The binder covered a patch of CheW, a chemotaxis protein from Alphaproteobacteria, made mostly of beta strands and bordered by loops and a short stretch of helix. Nonpolar and charged side chains lay close together there.

Target sequence: MSGAAEQIELISFEIGEQEYCIDVRSVREIRGWSPTTAMPQTPDYMLGVINLRGTVIPVLDLRCRLGLGPTEPSARHVIVVIEHDARTAGLLVDAVQETFQVDAGLLQAAPTMGGSPQDRLVDAVIPLEHRMLSRLVVGSLFPAEVLQVFEALEPA

Starting binder, 67 residues: GPSLLDVRLRATRVDGDVEVEIVEADEPYADNIELRPSVVGDYAYVNVYYLDENGRERRRLRRVRIQ

In silico complex, binder last:
């Protein structure tokens, strides 16, 4: 047995040929894609809203949010329902892969792309045997323009 | 104290619905799962509820292949 190491539990998913992951504790549920109701005056990466058991939540096109262009949603796509700071949103992705644990020591800082560090959506990369995963910062998926959508959804 | 541990799950299709059950429960704190799994492709996703070492209820999303 190696010495003690901190474990991080992640869930991975695909967008195009790239693999991403997030802290599994941020994930509320996984569901297949369903049509959204578009909302005017929202960011391009916001597909619209869905009714999740009586609660209206926004759904983000994560591919578009990452600057990789819009998704044309279909029955093959998946919505990853996340929760952050008591707010719930869906992330449209191509497929969900697995949950797994890694030693925190395997995380490497994501390459800086030259720009504002406060806009960083990916903070770490995780090299595995035959693949590399990019870890998303869940809080960064909720910038002010997304938070304003939540405010518009609150009952008056 | 209680372990964060191994609950083995089985997902089967019964009358068109997917049911998930605990198959092996050596763990005294992993005794509840949500009734309605989310099904995507060949997999079911369910939350498992347990008590941590402080007695607080926690949840963990689990994936299981549908038989």
């Amino acid at each position: 047995m190696s010495g003690a190491a901190e474990q991080i539990e992640l869930i991975s998913f695909e967008i195009g040929e790239q693999e991403y992951c997030i802290d599994v504790r941020s994930v509320r549920e996984i569901r297949g894609w369903s049509p959204t109701t578009a909302m005017p005056q929202t960011p391009d990466y916001m597909l619209g809203v869905i009714n999740l058991r009586g609660t209206v939540i926004p759904v983000l096109d994560l591919r578009c949010r990452l600057g990789l262009g819009p998704t044309e949603p279909s029955a093959r796509h998946v919505i990853v329902v996340i929760e952050h700071d008591a707010r719930t949103a869906g992330l449209l992705v191509d497929a969900v892969q697995e949950t797994f644990q890694v030693d925190a020591g395997l995380l490497q800082a994501a390459p800086t792309m030259g720009g504002s560090p406060q806009d960083r959506l990916v903070d770490a990369v995780i090299p595995l045997e035959h693949r590399m995963l990019s870890r998303l910062v869940v809080g960064s998926l909720f910038p002010a323009e997304v938070l304003q959508v939540f405010e518009a959804l609150e009952p008056a | 104290g209680p372990s964060l541990l191994d609950v083995r799950l089985r997902a089967t299709r019964v009358d068109g619905d997917v049911e998930v059950e605990i198959v092996e429960a050596d763990e005294p704190y992993a005794d509840n799962i949500e009734l309605r799994p989310s099904v995507v492709g060949d997999y079911a996703y369910v939350n498992v509820y347990y008590l941590d070492e402080n007695g607080r209820e926690r949840r963990r999303l689990r994936r299981v292949r549908i038989q």

All structures and binding effects below came from computational prediction, with nothing measured at the bench. Each trial was compared with the parent sequence, meaning the best design up to that point. Residues belong to the binder unless marked as the target's.

## Trial 1: Y45V+N47E+R60Y

With Y45V+N47E+R60Y, predicted binding suffered. Strand 4 lost an aromatic ring and gained an acid, while strand 5 lost a positive charge. Neither the starting binder nor this variant could be placed reliably on the target, so contacts offered no explanation.

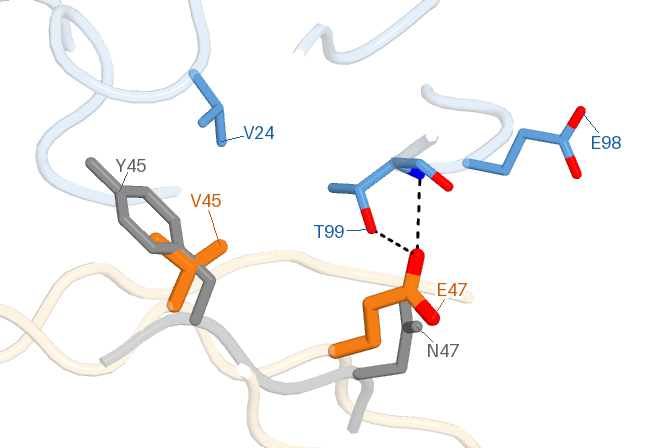
Y45V+N47E near target V24, E98 and T99, with the old binder laid onto the new pose; old side chains are gray, new ones orange and target residues blue. Here and below, any dashes link polar atoms that lie close in one sampled model; the text counts only contacts that most of the models share.

## Trial 2: Y45S

After Y45S, the binder was expected to bind more loosely. Serine kept a hydroxyl on strand 4 but gave up the ring. That may have cost useful bulk, though the placement remained uncertain.

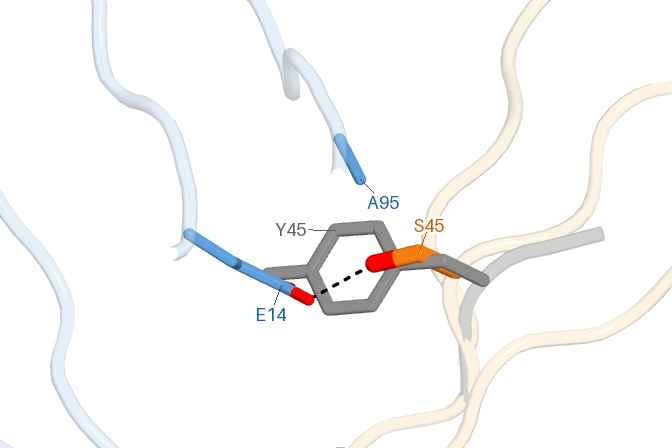
Y45S near target E14 and A95, with the old binder laid onto the new pose.

## Trial 3: Y45F

Y45F left a weaker predicted binder. This time the ring stayed and the hydroxyl went. Together with the serine result, this suggested that position 45 needed both parts of tyrosine, although there was no dependable pose to confirm it.

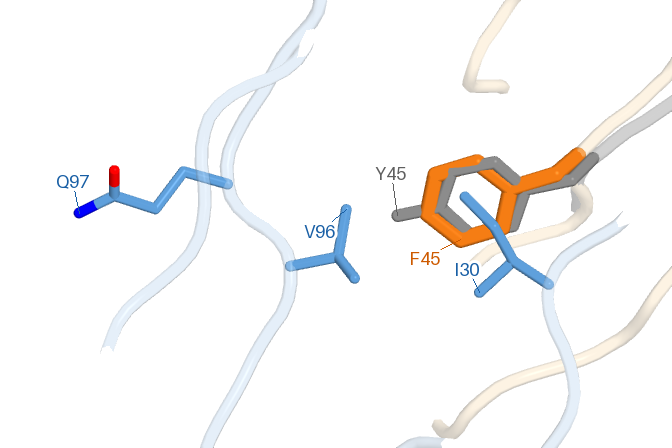
Y45F with target I30, V96 and Q97.

## Trial 4: V40N+Y50F

V40N+Y50F loosened the modelled grip. Position 40 on strand 3 became polar, and position 50 on strand 4 lost its hydroxyl. With the docking still unresolved, neither substitution could be singled out.

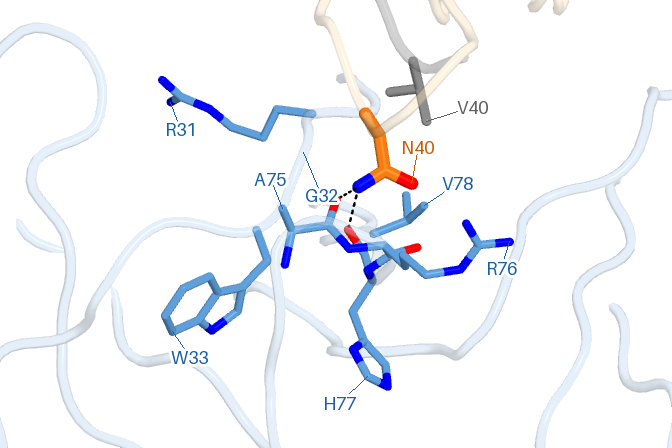
V40N with target R31, G32, R76 and V78.

## Trial 5: R62L

With R62L, predicted binding improved, and this became the parent sequence. The binder now took up a defined pose, yet L62 on strand 5 made no lasting contact with the target. The benefit was presumably indirect, perhaps from steadying an arginine-rich strand.

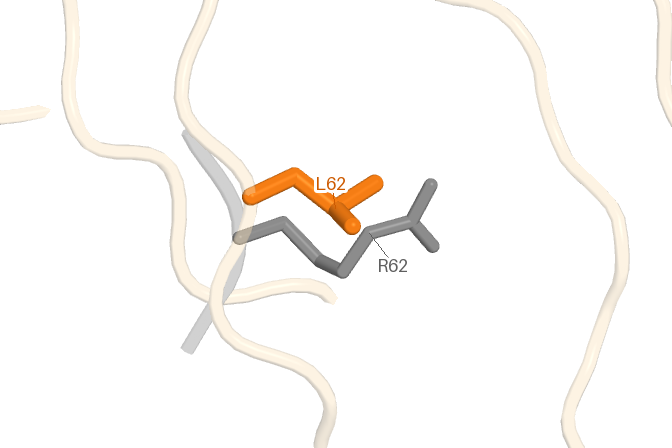
R62L, with no target residue close enough to draw.

## Trial 6: R59Y+R60Q

After R59Y+R60Q, the binder was predicted to hold on less tightly. In the parent sequence, R59 on strand 5 hydrogen-bonded to the backbone of target V24 and V27, and R60 formed a salt bridge with target E9. Removing both arginines left no reliable pose, plausibly because those polar anchors were gone.

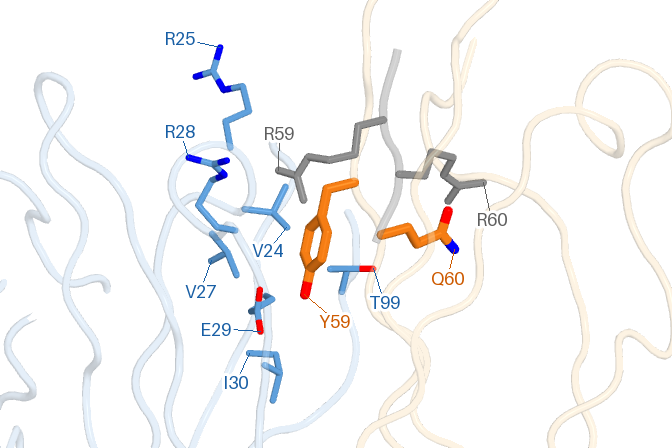
R59Y+R60Q with target V24, V27, R28 and T99.

## Trial 7: D6R

D6R left an about equally good binder in the prediction and was not kept. Neither side chain at this loop position engaged the target, which fitted the indifference to a charge reversal.

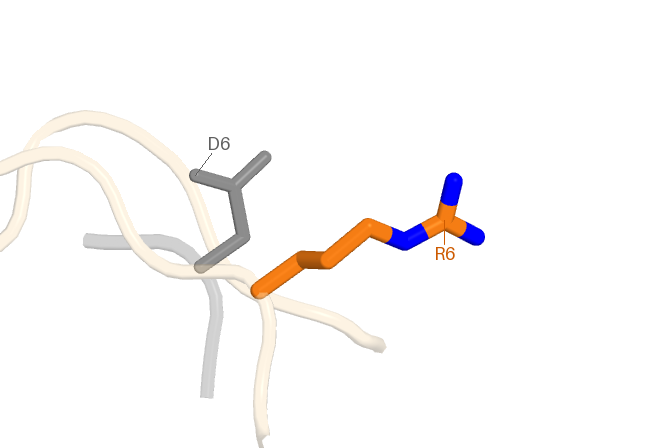
D6R, with no target residue within drawing range.

## Trial 8: R8E

R8E kept the computed grip roughly as it was, and the parent sequence stood. This charge reversal, on strand 1, also involved no persistent target contact before or after.

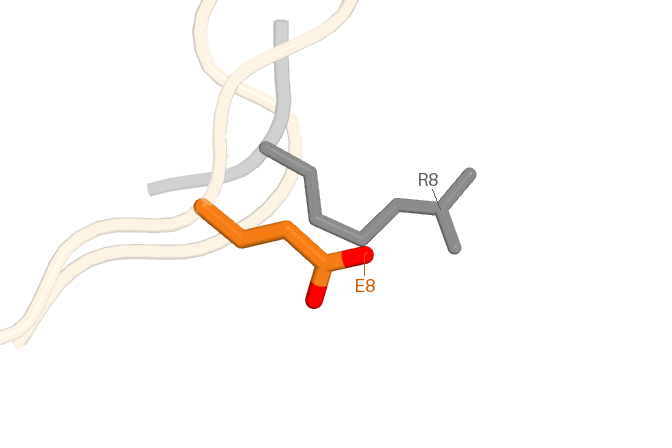
R8E, with no target residue near enough to show.

## Trial 9: R59Q

With R59Q alone, predicted binding suffered. The arginine's hydrogen bonds to the backbone of target V24 and V27 gave way to an uncertain placement. Glutamine can donate hydrogen bonds too, but it is shorter and neutral, so arginine's reach or charge probably mattered.

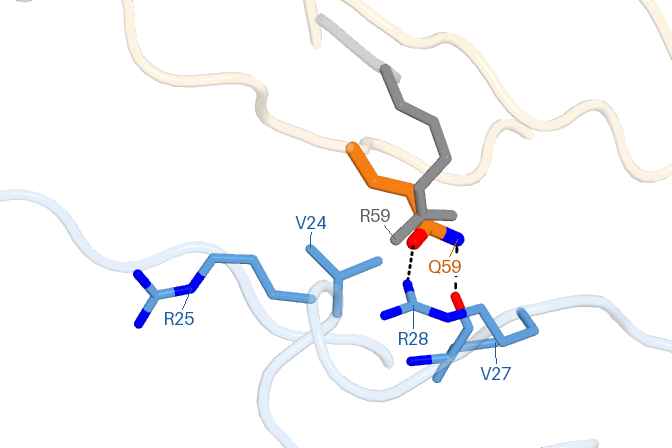
R59Q with target V24, R25, V27 and R28.

## Trial 10: D31R+L61F

After D31R+L61F, the binder was expected to bind more tightly, and both substitutions were carried forward. Loop position 31 stayed clear of the target. On strand 5, L61 had rested against target T99 and made a backbone hydrogen bond to it. F61 kept backbone bonding to that residue and spread across target I11, V24, V27, R28, E29 and I30.

The pose shifted. L4 came against target T99 and F100, and R36 approached the like-charged target R53. V40 left target R31 and G32, and R59 lost its bond to target V24. The ring filling a largely nonpolar patch was the likeliest cause of the gain, but this trial did not isolate it.

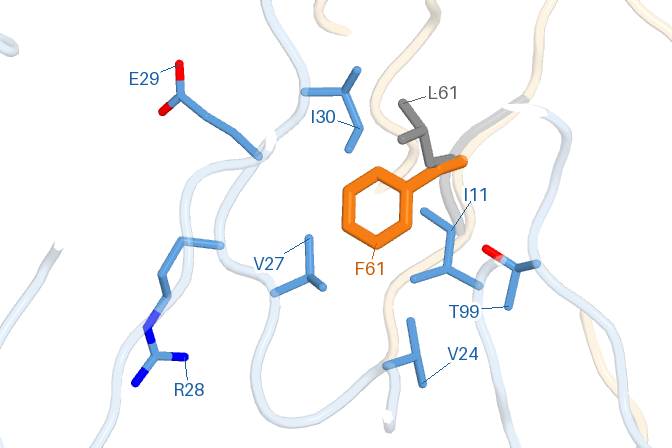
L61F with target I11, V24, V27, I30 and T99, the old binder laid onto the new pose.

## Trial 11: D6R+A25V+P28E

D6R+A25V+P28E gave a stronger predicted binder and the next parent sequence. Positions 6 and 28 lay in loops and 25 on strand 2, and none held a target contact before or after, so the interface did not explain the gain. D6R had been neutral earlier, but in a different background.

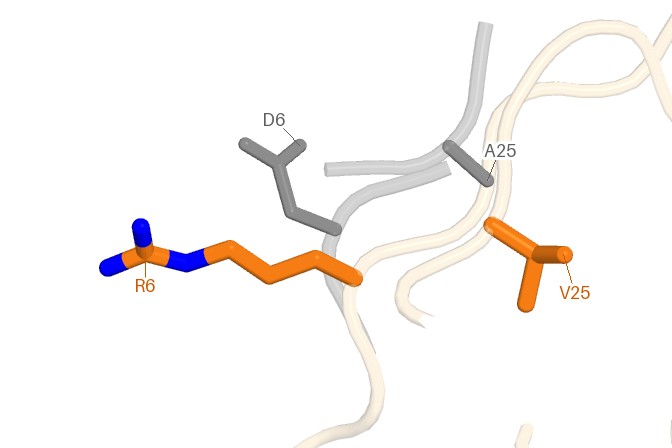
D6R+A25V, with no target residue close enough to draw.

## Trial 12: L4E+S38Y+R60D

L4E+S38Y+R60D loosened the modelled grip sharply, and the binder lost its defined position. Loop residue L4 had nestled against target E9, F100 and Q101. S38 on strand 3 had touched target R31 and hydrogen-bonded to the backbone of target G32, while R60 bonded to target T99. The new acids may have been repelled by target E9, or tyrosine may have been too large at 38.

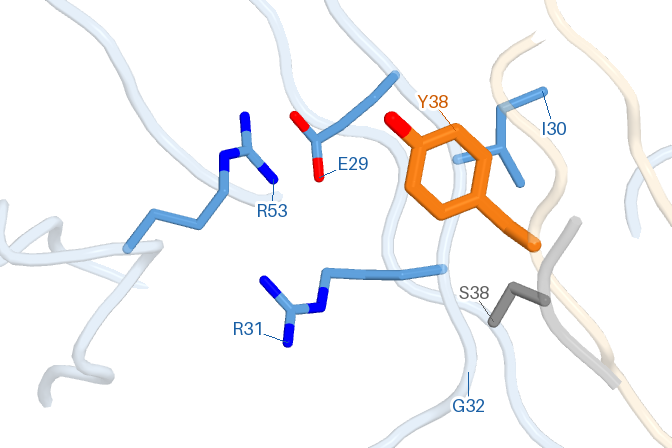
S38Y with target E29, I30, R31, G32 and R53.

## Trial 13: F61L

With F61L, predicted binding suffered badly. Leucine reached only target V24 and V27, giving up target I11, R28, E29, I30 and T99, including the backbone pairing with the last. S38 also traded its contacts with target R31 and G32 for a bond to the backbone of target I30. This single reversion isolated the value of F61: a smaller aliphatic side chain apparently could not span the patch.

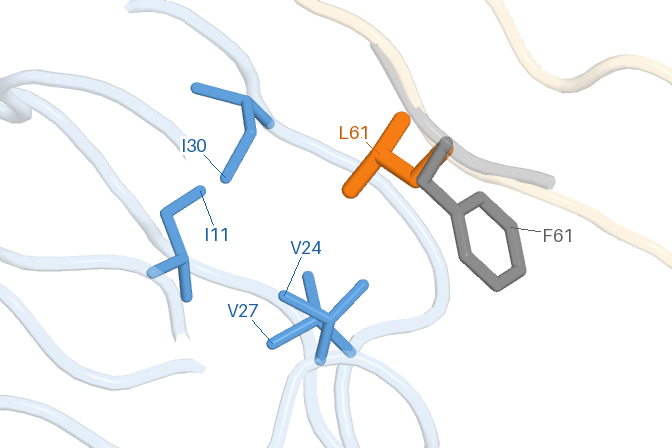
F61L with target I11, V24, V27 and I30, the old binder laid onto the new pose.

## Trial 14: L4S+Y45N+L62K

After L4S+Y45N+L62K, the binder was predicted to bind far more loosely and could no longer be placed with confidence. Y45 had lain against target I30, V78 and V96 while hydrogen-bonding to the backbone of target V96, a double role that fitted the earlier serine and phenylalanine results. Serine also removed the nonpolar bulk that L4 set against target F100, and lysine returned a positive charge to position 62. Any of these could have contributed.

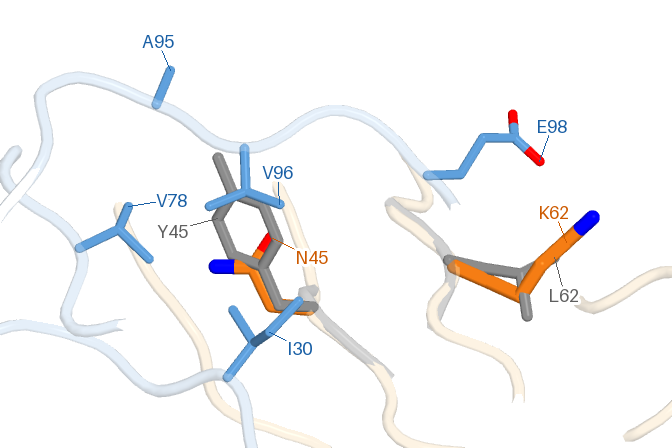
Y45N+L62K with target I30, V78 and V96, the variant laid onto the earlier design's pose.

## Trial 15: R36N+S38T+R59P

R36N+S38T+R59P left a much weaker predicted binder. On strand 3, N36 escaped the like charge of target R53 but made no steady contact, and T38 still touched target R31 without the bond to target G32. R59 had bonded to the backbone of target V27 despite lying near the positive target R28; proline only grazed target V24 and V27. Proline also disrupts strands, making it a plausible but unproven culprit.

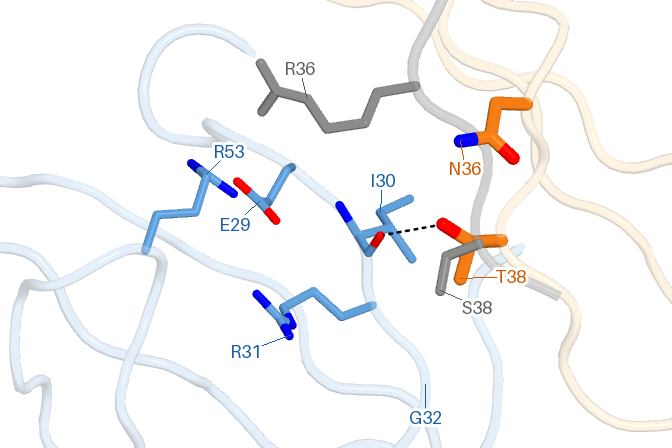
S38T+R36N with target E29, R31, G32 and R53.

## Trial 16: R31D+F61L

R31D+F61L greatly loosened the computed grip. Position 31 remained away from the target, while L61 kept a backbone bond to target T99 but lay against only target V24 and V27. As the pose shifted, L4 left target F100, S38 lost target R31 and G32, and V40 moved onto target I30, R31 and G32. F61L alone had already caused a large drop, so the role of position 31 stayed unclear.

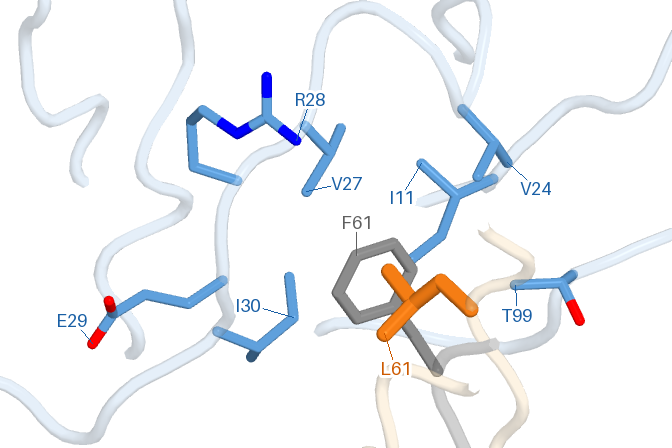
F61L with target I11, V24, V27, I30 and T99.

## Trial 17: L9A

With L9A, predicted binding improved, and the substitution was kept. Neither side chain on strand 1 engaged the target, and R58 lost a salt bridge to target E9. The contacts did not account for the gain.

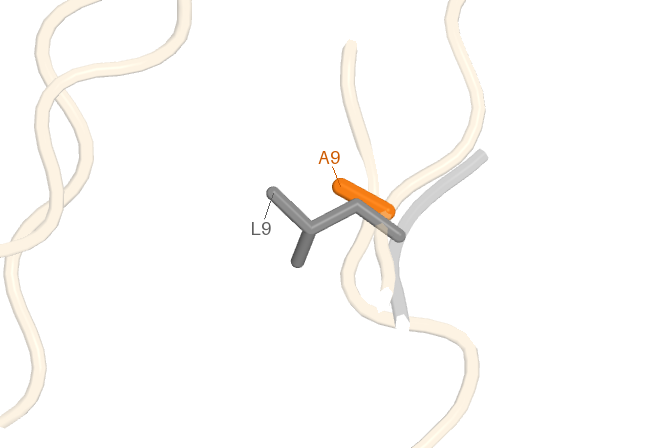
L9A, with no target residue near enough to show.

## The best design and what the target favored

The best design carried D6R+L9A+A25V+P28E+D31R+L61F+R62L. It had a confidently modelled interface and was predicted to bind far better than the start.

Final sequence: GPSLLRVRARATRVDGDVEVEIVEVDEEYARNIELRPSVVGDYAYVNVYYLDENGRERRRFLRVRIQ

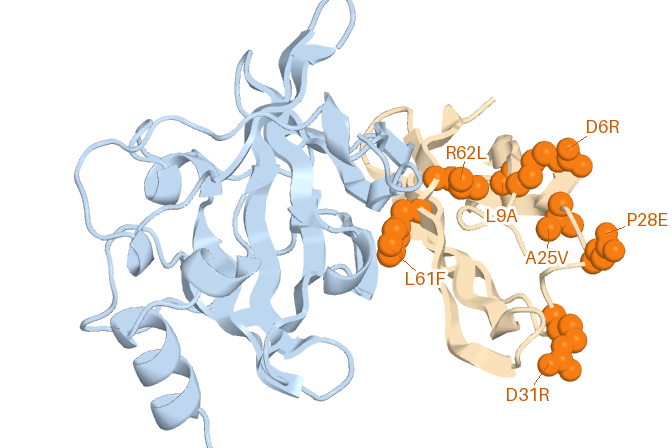
The whole final complex, with the target pale blue, the binder pale orange and side chains that differ from the start as orange spheres.

Above all, the predictions favored phenylalanine over leucine at 61, covering target I11, V24, V27 and I30. They also favored tyrosine at 45, with its ring against target I30, V78 and V96 and a hydrogen bond to the backbone there. Arginine was preferred at 59, where it finally bonded to the backbone of target R25 and V27. Leucine beat arginine at 62 without direct contact.

Other contacts were tested only in combination or not at all. L4 and V40 supplied nonpolar surface, the former against target F100 and the latter against target R76 and V78. S38, N47 and Y49 hydrogen-bonded to the backbone of target G32, I30 and R28, respectively. R36 paired with target E29, R60 bonded to target T99, and S3 to target Q101.

The predictions argued against shrinking 61, removing either the ring or the hydroxyl at 45, and replacing R59. Less certainly, they discouraged polar residues at 4 and 40, added bulk at 38, and loss of the arginine at 60.